# Mutating an antibody Fv against bis(5'-nucleosyl)-tetraphosphatase

The target was an archaeal bis(5'-nucleosyl)-tetraphosphatase (asymmetrical).

Target sequence: MPQEHSVGIILFNKDQYLLLRYVSGHWGYVKGNVEGNETPEETARRELKEETGITTVFFVKGFLESEGYFYKKEGNTVHKQVEYFLGETQETQVTLSKEHKDFAWLSYQEAINRLSFAAGKELLQKAEKFKKYQ

Starting Fv, numbered sequentially along each chain: VH: QVQLVQSGAEVKKPGASVKVSCKASGYSDTGSQYHWVRQAPGQGLEWMGYITTNTGETSYHQNFKDRVTMTRDTSISTAYMELSRLRSDDTAVYYCARYTEELQVVNLLAIWGQGTTVTVSS VL: DIVMSQSPSSLSASVGDRVTITCKSSQSFYDKEYKNYFLAWYQQKPGKSPKLLIYWASTRESGVPDRFSGSGSGTDFTLTISSLQPEDFATYYCQQYLYDPTFGQGTKLEIK

The two are predicted to dock like this:
């Protein structure tokens, strides 16, 4: 069964989370496909830089959440897996790539309300709980 | 089991406005994009725009941006499309449509309302 | 501006025939993240709402008969109905959905 592997970042500065608005119109996180022989952390840093221009991030140890789903393409079932880091940055200036048309730094409740998909909201709930449990 | 139920047919005179409603049932409306697509008699499908119900964000096709207003009332899971300064060539069936949560592709129109006929005549 | 061009605009065919409808786009709607073309096909019968048939260029929606198939890559896409049934006489639309939706102008399939 074919596998597709992407990596995302739930990125925060203090009490605010970064969300991106995609050209489709939906709000979500920084994410992208693993390329070449990258580790997941290398992918996360590359995608963060490409999509936002942010280069400094500190990954919170012990947080690594994933989501997976199946879809059909040309008669094949494909398993897509996205792994999410929880990352902290002091850089709040964002320079968007052409894949995105807006961004926002939002409090937890604002970000929960802004996210387009239930799966993304569930990830943020886990991240917020993890942050506060520390 | 998601259904979109639209308001009834309307007859309007040139220069008037029409407001069509689209009520969603059978799911939680947490961040849905609701699209509006119209079809004049004997013609193809013409995308007009969308509204995102949780944020109120809109995107309008250039052909409608100066006459269309899309709004929503989240307390009753309803999206609205208002078209002003109506002309006879605005006579059409107006559809609302949306994606399914299973696919999470906001511009893929898997679920359609039954359509609302708007007739503009003097 | 994004343009989606269908051909033919109309055709007549008999029950049992194989029918091919094409859709050409002004640009590719391939997304590297999804590794898919954001290209859909809809069926619309007179007086009815459109019905999603195919998405990601070749994936059938649930409940769509296997006589319907989608194919293509780049900017050239095809909907094929392998053996027409009486209920297949309708108008068919392609649509891109990577960006704000754009529909093709439609292809009307009539009984011969």
């Amino acid at each position: 069964m074919p596998q597709e592997h992407s990596v995302g970042i739930i990125l925060f500065n203090k009490d605010q989370y970064l969300l991106l608005r995609y050209v489709s119109g939906h709000w979500g996180y920084v994410k992208g496909n693993v390329e070449g022989n990258e580790t997941p952390e290398e992918t996360a840093r590359r995608e963060l830089k490409e999509e936002t221009g942010i280069t400094t991030v500190f990954f919170v140890k012990g947080f690594l959440e994933s989501e997976g789903y199946f879809y059909k393409k040309e008669g094949n079932t494909v398993h897509k897996q996205v792994e999410y880091f929880l990352g902290e940055t002091q850089e709040t200036q964002v320079t968007l790539s052409k894949e995105h048309k807006d961004f926002a730094w939002l409090s937890y409740q604002e970000a929960i309300n802004r996210l387009s998909f239930a799966a993304g909201k569930e990830l943020l709930q886990k991240a917020e709980k993890f942050k506060k449990y520390q | 089991q998601v259904q979109l139920v639209q308001s009834g047919a309307e007859v309007k005179k040139p220069g008037a406005s029409v407001k069509v409603s689209c009520k969603a049932s059978g799911y939680s409306d947490t961040g849905s994009q609701y699209h509006w697509v119209r079809q004049a008699p004997g013609q193809g499908l013409e995308w007009m725009g969308y509204i995102t119900t949780n944020t109120g964000e809109t995107s309008y096709h250039q052909n409608f941006k100066d006459r269309v207003t899309m709004t929503r009332d989240t307390s009753i899971s309803t999206a609205y499309m208002e078209l002003s300064r109506l002309r006879s060539d605005d006579t059409a069936v107006y559809y609302c449509a949306r994606y399914t949560e299973e696919l999470q592709v906001v511009n893929l129109l898997a679920i359609w309302g039954q359509g609302t006929t708007v007739t503009v005549s003097s | 501006d994004i343009v989606m061009s269908q051909s033919p605009s109309s055709l007549s065919a008999s029950v049992g025939d194989r029918v091919t409808i094409t859709c050409k786009s002004s640009q590719s709607f391939y997304d590297k993240e999804y590794k898919n073309y954001f290209l859909a096909w809809y069926q619309q019968k007179p007086g009815k709402s459109p019905k999603l048939l195919i998405y990601w260029a070749s994936t059938r929606e649930s409940g769509v008969p296997d006589r319907f198939s989608g194919s293509g890559s780049g900017t050239d896409f095809t909907l094929t109905i392998s053996s027409l049934q009486p209920e297949d006489f309708a108008t068919y639309y392609c649509q891109q959905y990577l960006y704000d939706p754009t529909f093709g102008q439609g292809t009307k399939l009539e009984i011969k």

All structures and binding outcomes here were predicted by computation, and none was measured.

## Trial 1: heavy-chain Tyr50Leu and Asn107Pro; light-chain Tyr34Ala

Predicted affinity fell sharply, so the starting design remained the current lead. Heavy-chain Tyr50 had hydrogen-bonded to target Arg21 and Lys101, and heavy-chain Asn107 to the backbone of target Ser24. Leucine and proline side chains cannot make such bonds, a plausible cost, although the variant could not be placed reliably on the target.

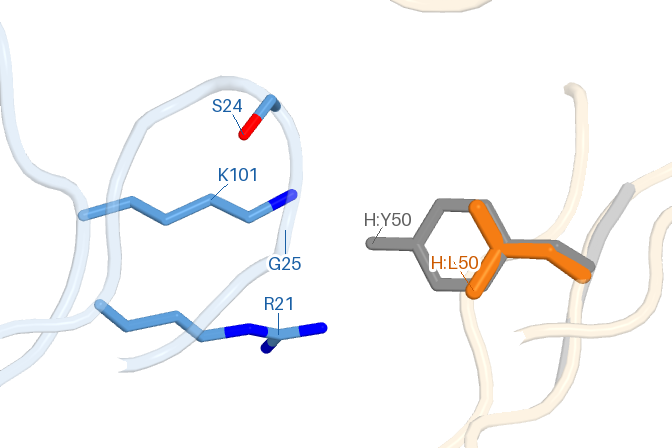
Heavy-chain Tyr50Leu overlaid on the lead's pose, with the old side chain gray, the new one orange, and target Arg21, Ser24 and Lys101 blue. Throughout, dashed lines are the polar contacts of just the one model drawn; some don't hold up in repeat predictions, and the text doesn't count them.

## Trial 2: heavy-chain Gly31Asn; light-chain Lys35Thr

This pair left predicted affinity about level and was not kept. The asparagine settled against target Ser116, and the threonine added hydrogen bonds to target Glu4 and Lys73. Heavy-chain Gln33 lost its bond to target Ser24, perhaps offsetting those gains.

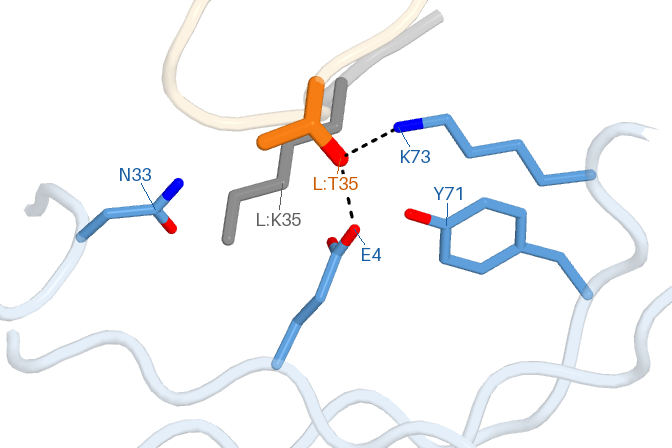
Light-chain Lys35Thr beside target Glu4 and Lys73.

## Trial 3: heavy-chain Val106Ile; light-chain Glu33Asp and Tyr34Phe

Predicted affinity fell, and the lead stood. Isoleucine preserved valine's contacts, but the aspartate lay near target Glu47 and Glu99, suggesting charge repulsion. Light-chain position 34 also lost its backbone hydrogen bond to target Tyr71.

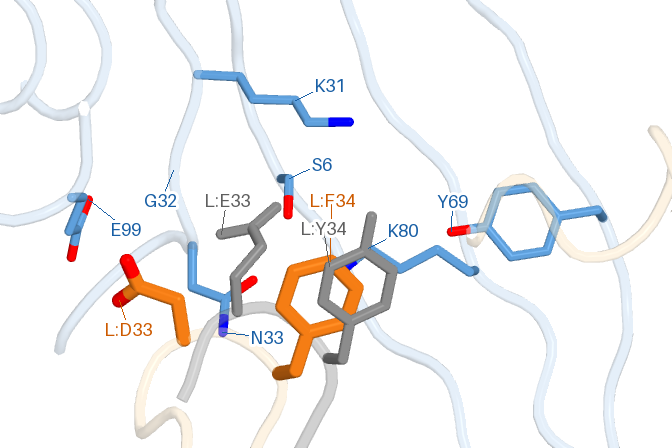
Light-chain Glu33Asp and Tyr34Phe near target Asn33, Tyr69 and Glu99.

## Trial 4: heavy-chain Gln104Met; light-chain Glu33Gln, Leu98Tyr and Tyr99Gln

A steep fall in predicted affinity ruled this set out. The methionine still met target Phe117, and light-chain positions 98 and 99 both lay against target Val23. Heavy-chain Gln33 lost its bond to target Ser24, and light-chain Asn36 its packing against target Lys73, but these changes hardly explained so large a drop.

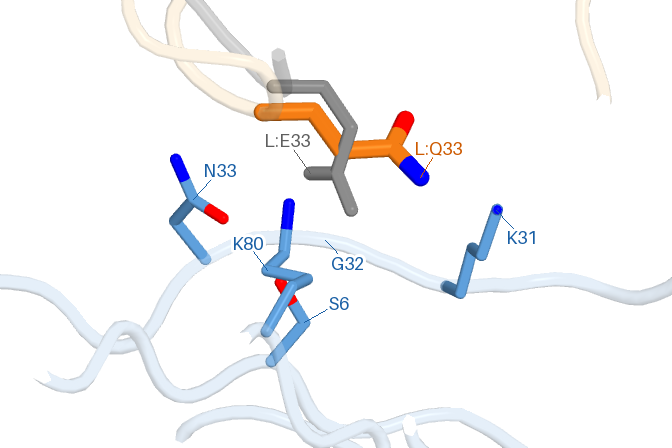
Light-chain Glu33Gln with target Lys31, Asn33 and Lys80.

## Trial 5: heavy-chain Asn54Trp; light-chain Tyr34Asn

Predicted affinity fell far below the lead's, and both mutations were dropped. No dependable complex emerged. Heavy-chain Asn54 had hydrogen-bonded to the target backbone at Asn113 and Arg114, a close polar fit that bulky tryptophan may have disrupted.

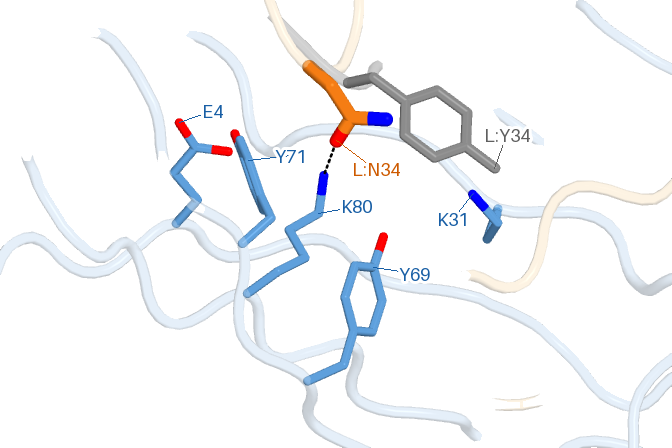
Light-chain Tyr34Asn among target Tyr69, Tyr71 and Lys80.

## Trial 6: heavy-chain Tyr50Asp, Tyr99Phe, Glu101Asp and Asn107Asp

This variant was discarded after a large fall in predicted affinity. Its binding geometry was uncertain. Aspartate might seem a good partner for target Arg21 and Lys101, but it lacks the reach of the tyrosine that had bonded to them. Replacing heavy-chain Asn107 also removed a hydrogen-bond donor facing target Ser24.

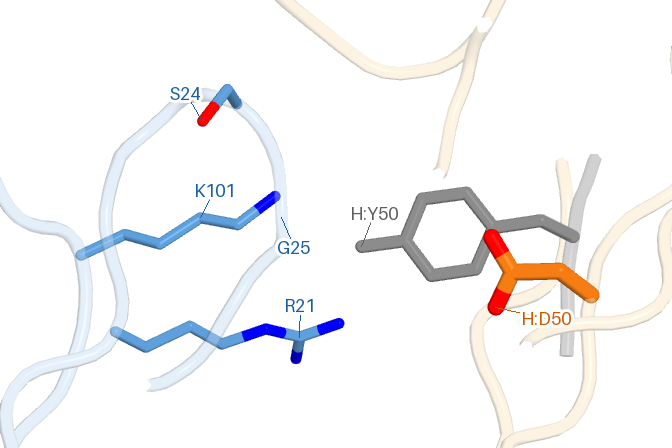
Heavy-chain Tyr50Asp near target Arg21 and Lys101.

## Trial 7: heavy-chain Val106Gln; light-chain Tyr99Val

Predicted affinity fell steeply, leaving the lead in place. Heavy-chain Val106 had nestled among target Ser24, His26 and Phe117, whereas glutamine retained only the last contact, suggesting a site suited to compact nonpolar groups. The new light-chain valine still reached target Val23, though it offered less surface than tyrosine.

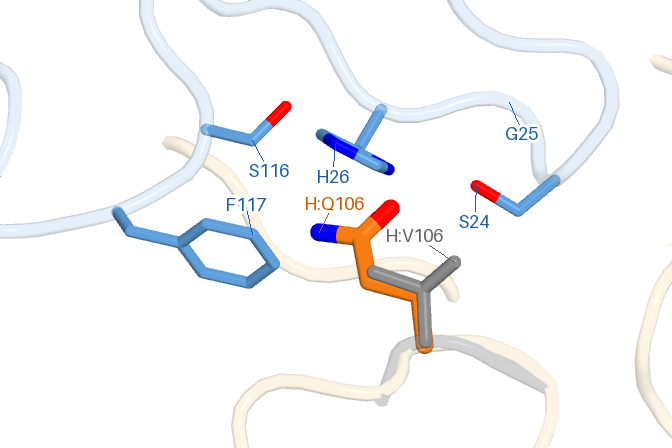
Heavy-chain Val106Gln with target Ser24, His26 and Phe117.

## Trial 8: heavy-chain Thr55Asn; light-chain Glu33Leu

Predicted affinity hardly moved, and neither mutation was retained. Heavy-chain position 55 stayed peripheral. The leucine lay against target Lys31 and Gly32, with its backbone bonding to target Asn33 instead of Lys80. The original negative charge therefore seemed dispensable.

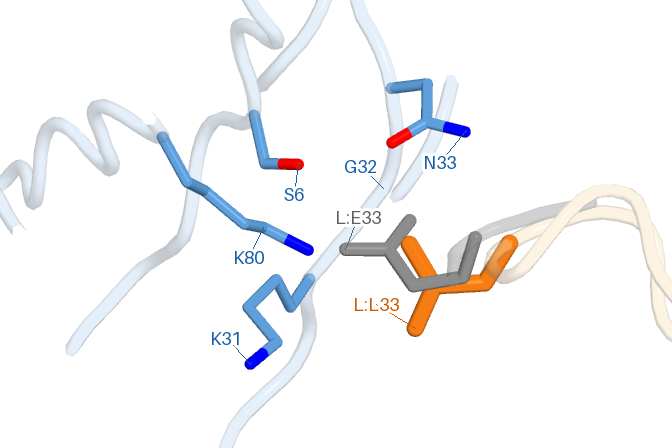
Light-chain Glu33Leu beside target Lys31, Gly32 and Asn33.

## Trial 9: heavy-chain Gln104Arg and Val106Pro; light-chain Lys32Arg

With these mutations predicted affinity held steady, so the lead was unchanged. Proline, compact and nonpolar, reproduced valine's packing. The heavy-chain arginine gained a salt bridge to target Glu67, and the light-chain arginine one to target Glu99. The contacts did not reveal why this brought no net benefit.

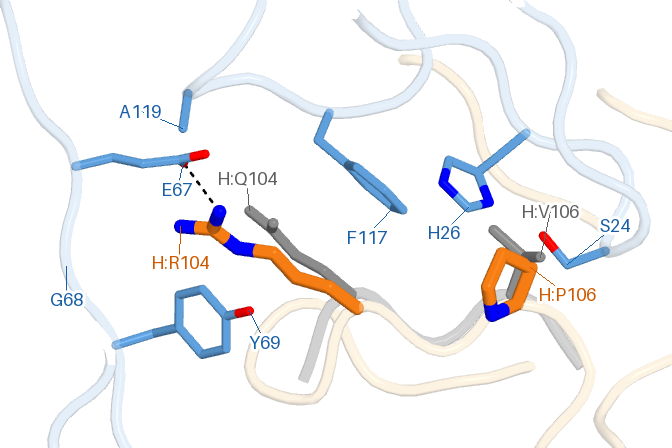
Heavy-chain Val106Pro and Gln104Arg near target His26, Glu67 and Phe117.

## Trial 10: heavy-chain Asn54Trp and Glu57Met; light-chain Ser58Asn and Leu98Asp

The result was a sharp fall in predicted affinity, and the set was rejected. Its contacts could not be modelled with confidence. Heavy-chain Glu57 had formed a salt bridge with target Arg21 and a hydrogen bond with target Trp27, roles that methionine fills poorly. The bulky new tryptophan was again a suspect.

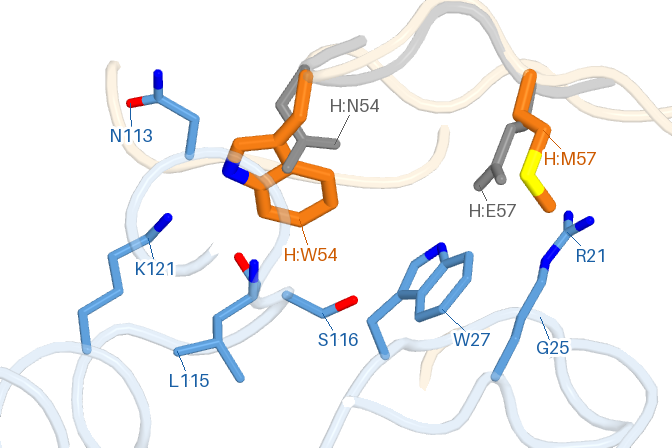
Heavy-chain Asn54Trp and Glu57Met overlaid on the lead's pose, near target Arg21, Trp27 and Asn113.

## Trial 11: heavy-chain Asn54Ser and Thr55Ser; light-chain Glu33His and Asn36Thr

Predicted affinity fell heavily, and the starting design still led. Light-chain Asn36 had rested against target Lys73, and heavy-chain Asn54 had bonded to the target backbone. Without a trustworthy model of the new complex, the cause remained unclear.

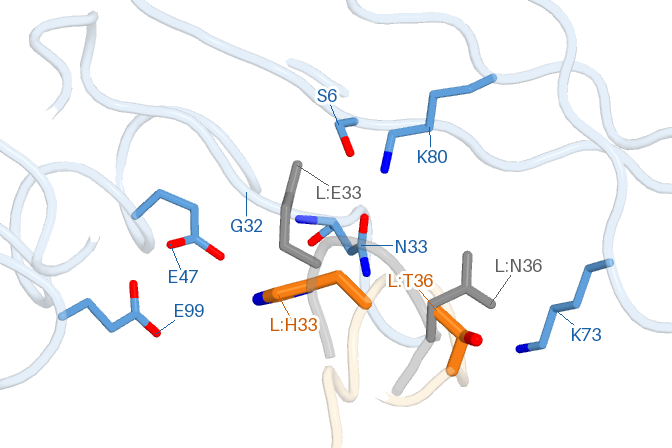
Light-chain Glu33His and Asn36Thr overlaid on the lead's pose, near target Asn33, Lys73 and Lys80.

## Trial 12: light-chain Tyr34His, Lys35His and Leu98Tyr

Predicted affinity rose, making this variant the current lead. Light-chain positions 34 and 35 had bonded to the target through their backbones. Now His34 hydrogen-bonded to target Tyr69 and packed against Tyr71, while His35 bonded to target Asn33 and packed against Lys73. Histidine's polar ring can do both jobs, which may suit this mixed surface. The new tyrosine also firmed up a marginal contact with target Val23, so no single mutation could be credited.

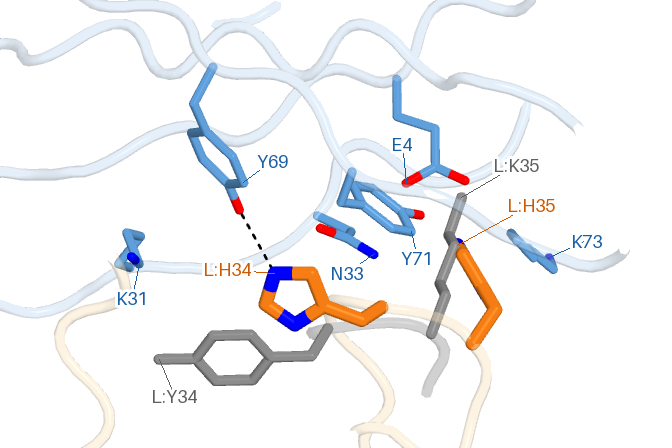
Light-chain Tyr34His and Lys35His with target Asn33, Tyr69, Tyr71 and Lys73.

## Trial 13: heavy-chain Leu103Phe; light-chain Lys32Arg, Glu33His and Ser58Asp

All four were carried forward after predicted affinity rose. Light-chain Lys32 had offered only a backbone bond to target Asn33. Arginine added salt bridges to target Glu47, Glu51 and Glu99, and a hydrogen bond to the target's Lys31 backbone. Next door, Glu33His traded a salt bridge with target Lys31 for packing against it.

Lys32Arg had brought no net gain in trial 9, so removing the neighbouring negative charge may have helped it engage the acidic patch. The phenylalanine only grazed target Phe70, and the aspartate made no lasting contact.

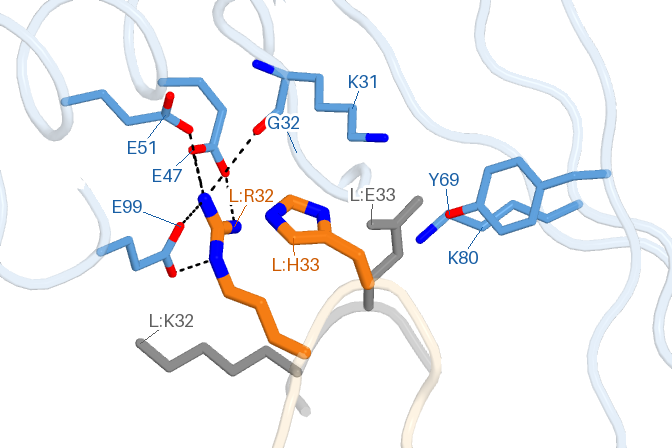
Light-chain Glu33His and Lys32Arg with target Lys31, Glu47, Glu51 and Glu99.

## Trial 14: heavy-chain Thr55Ser and Tyr99Ser

Predicted affinity rose again, and both serines joined the current lead. Yet heavy-chain position 55 gave up its packing against target Arg114, and position 99 its packing against target Phe117. Heavy-chain Gln104 gained a hydrogen bond to target Glu67, so its loop may have settled differently, but the direct contacts did not explain the improvement.

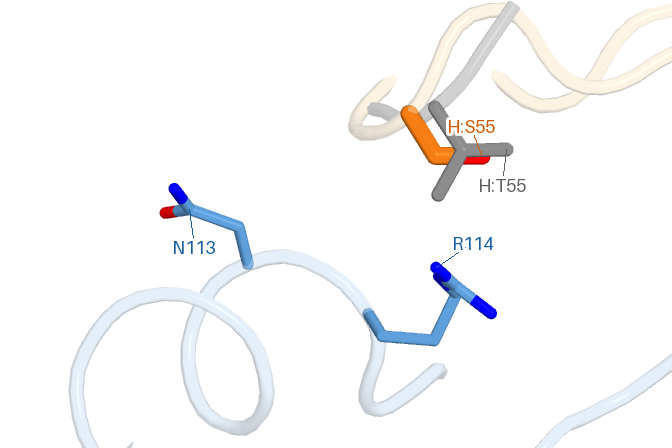
Heavy-chain Thr55Ser beside target Asn113 and Arg114.

## Trial 15: heavy-chain Gln33Ala, Asn54Ser, Glu57Asp and Val106Pro

Predicted affinity was essentially unchanged, and the lead stayed. Alanine removed only faint contacts. Serine kept the bond to target Asn113 while exchanging target Leu115 for Lys121, aspartate kept the bond to target Trp27, and proline packed as valine had. Preserving each site's chemistry probably made these swaps tolerable.

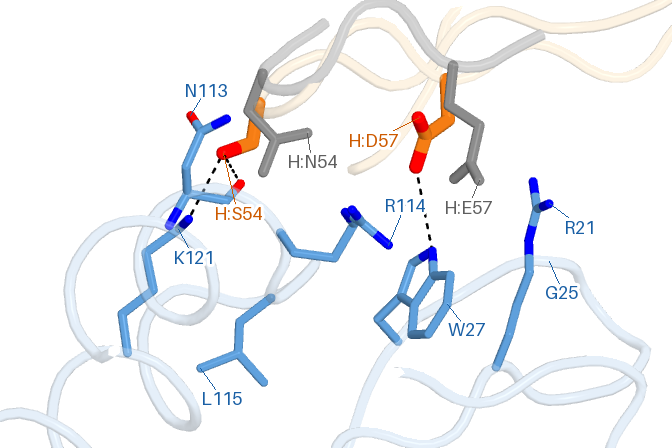
Heavy-chain Asn54Ser and Glu57Asp near target Trp27, Asn113 and Lys121.

## Trial 16: heavy-chain Asn54Tyr, Thr58Gln and Glu102Arg; light-chain His34Asn

Predicted affinity fell sharply, and none of these was adopted. Tyrosine lost asparagine's bonds to the target backbone at Asn113 and Leu115, again suggesting that large rings fit poorly there. Heavy-chain Phe103 and Gln104 also lost their hold on target Phe70, Glu67 and Tyr69. New bonds from light-chain Asn34 to target Tyr69 and Lys80 evidently did not compensate.

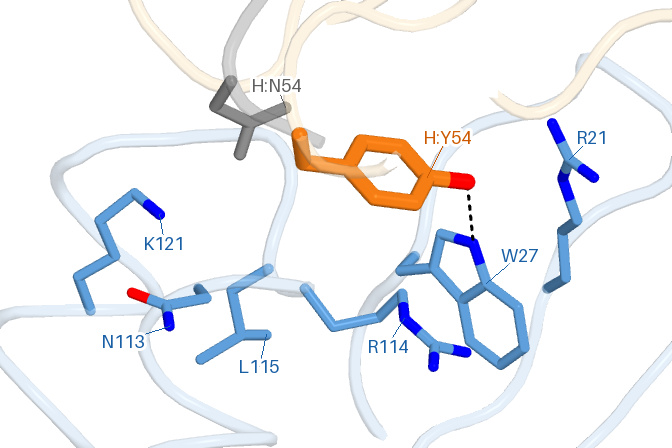
Heavy-chain Asn54Tyr with target Asn113, Arg114 and Leu115.

## The final design

The best design came from trial 14, with predicted affinity far above the start. It carried heavy-chain Thr55Ser, Tyr99Ser and Leu103Phe, plus light-chain Lys32Arg, Glu33His, Tyr34His, Lys35His, Ser58Asp and Leu98Tyr.

Final sequence: VH: QVQLVQSGAEVKKPGASVKVSCKASGYSDTGSQYHWVRQAPGQGLEWMGYITTNSGETSYHQNFKDRVTMTRDTSISTAYMELSRLRSDDTAVYYCARSTEEFQVVNLLAIWGQGTTVTVSS VL: DIVMSQSPSSLSASVGDRVTITCKSSQSFYDRHHHNYFLAWYQQKPGKSPKLLIYWADTRESGVPDRFSGSGSGTDFTLTISSLQPEDFATYYCQQYYYDPTFGQGTKLEIK

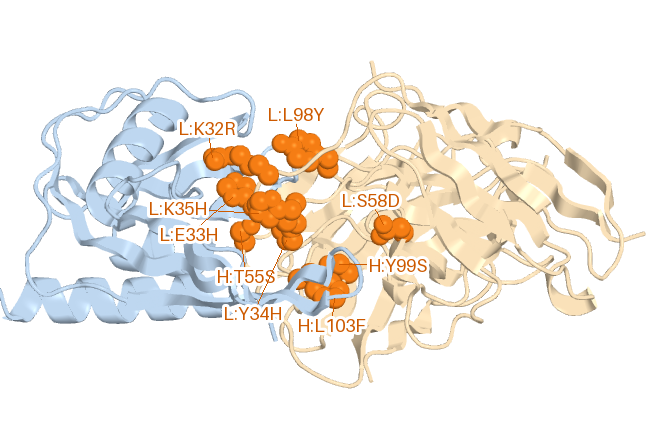
The final complex, with the target pale blue, the binder pale orange and the mutated side chains as orange spheres.

## What this target wants from a binder

In the light chain, the predictions favored arginine at 32 facing target Glu47, Glu51 and Glu99, histidines at 33 to 35 along target Lys31, Tyr69 and Tyr71, and tyrosines at 98 and 99 against target Val23.

In the heavy chain, they favored keeping Tyr50 for target Arg21, a small polar residue at 54 for the target's Asn113 backbone, and an acid at 57 for target Trp27. Heavy-chain Phe103 and Gln104 covered the target strand from Glu67 to Tyr71, while valine or proline at 106 and asparagine at 107 suited the surface around target Ser24.

Predicted affinity fell in variants with large aromatics at heavy-chain 54, shorter residues at heavy-chain 50, glutamine at heavy-chain 106, aspartate at light-chain 33 or no ring at light-chain 99. Because every trial combined mutations, these preferences for single positions remain inferences.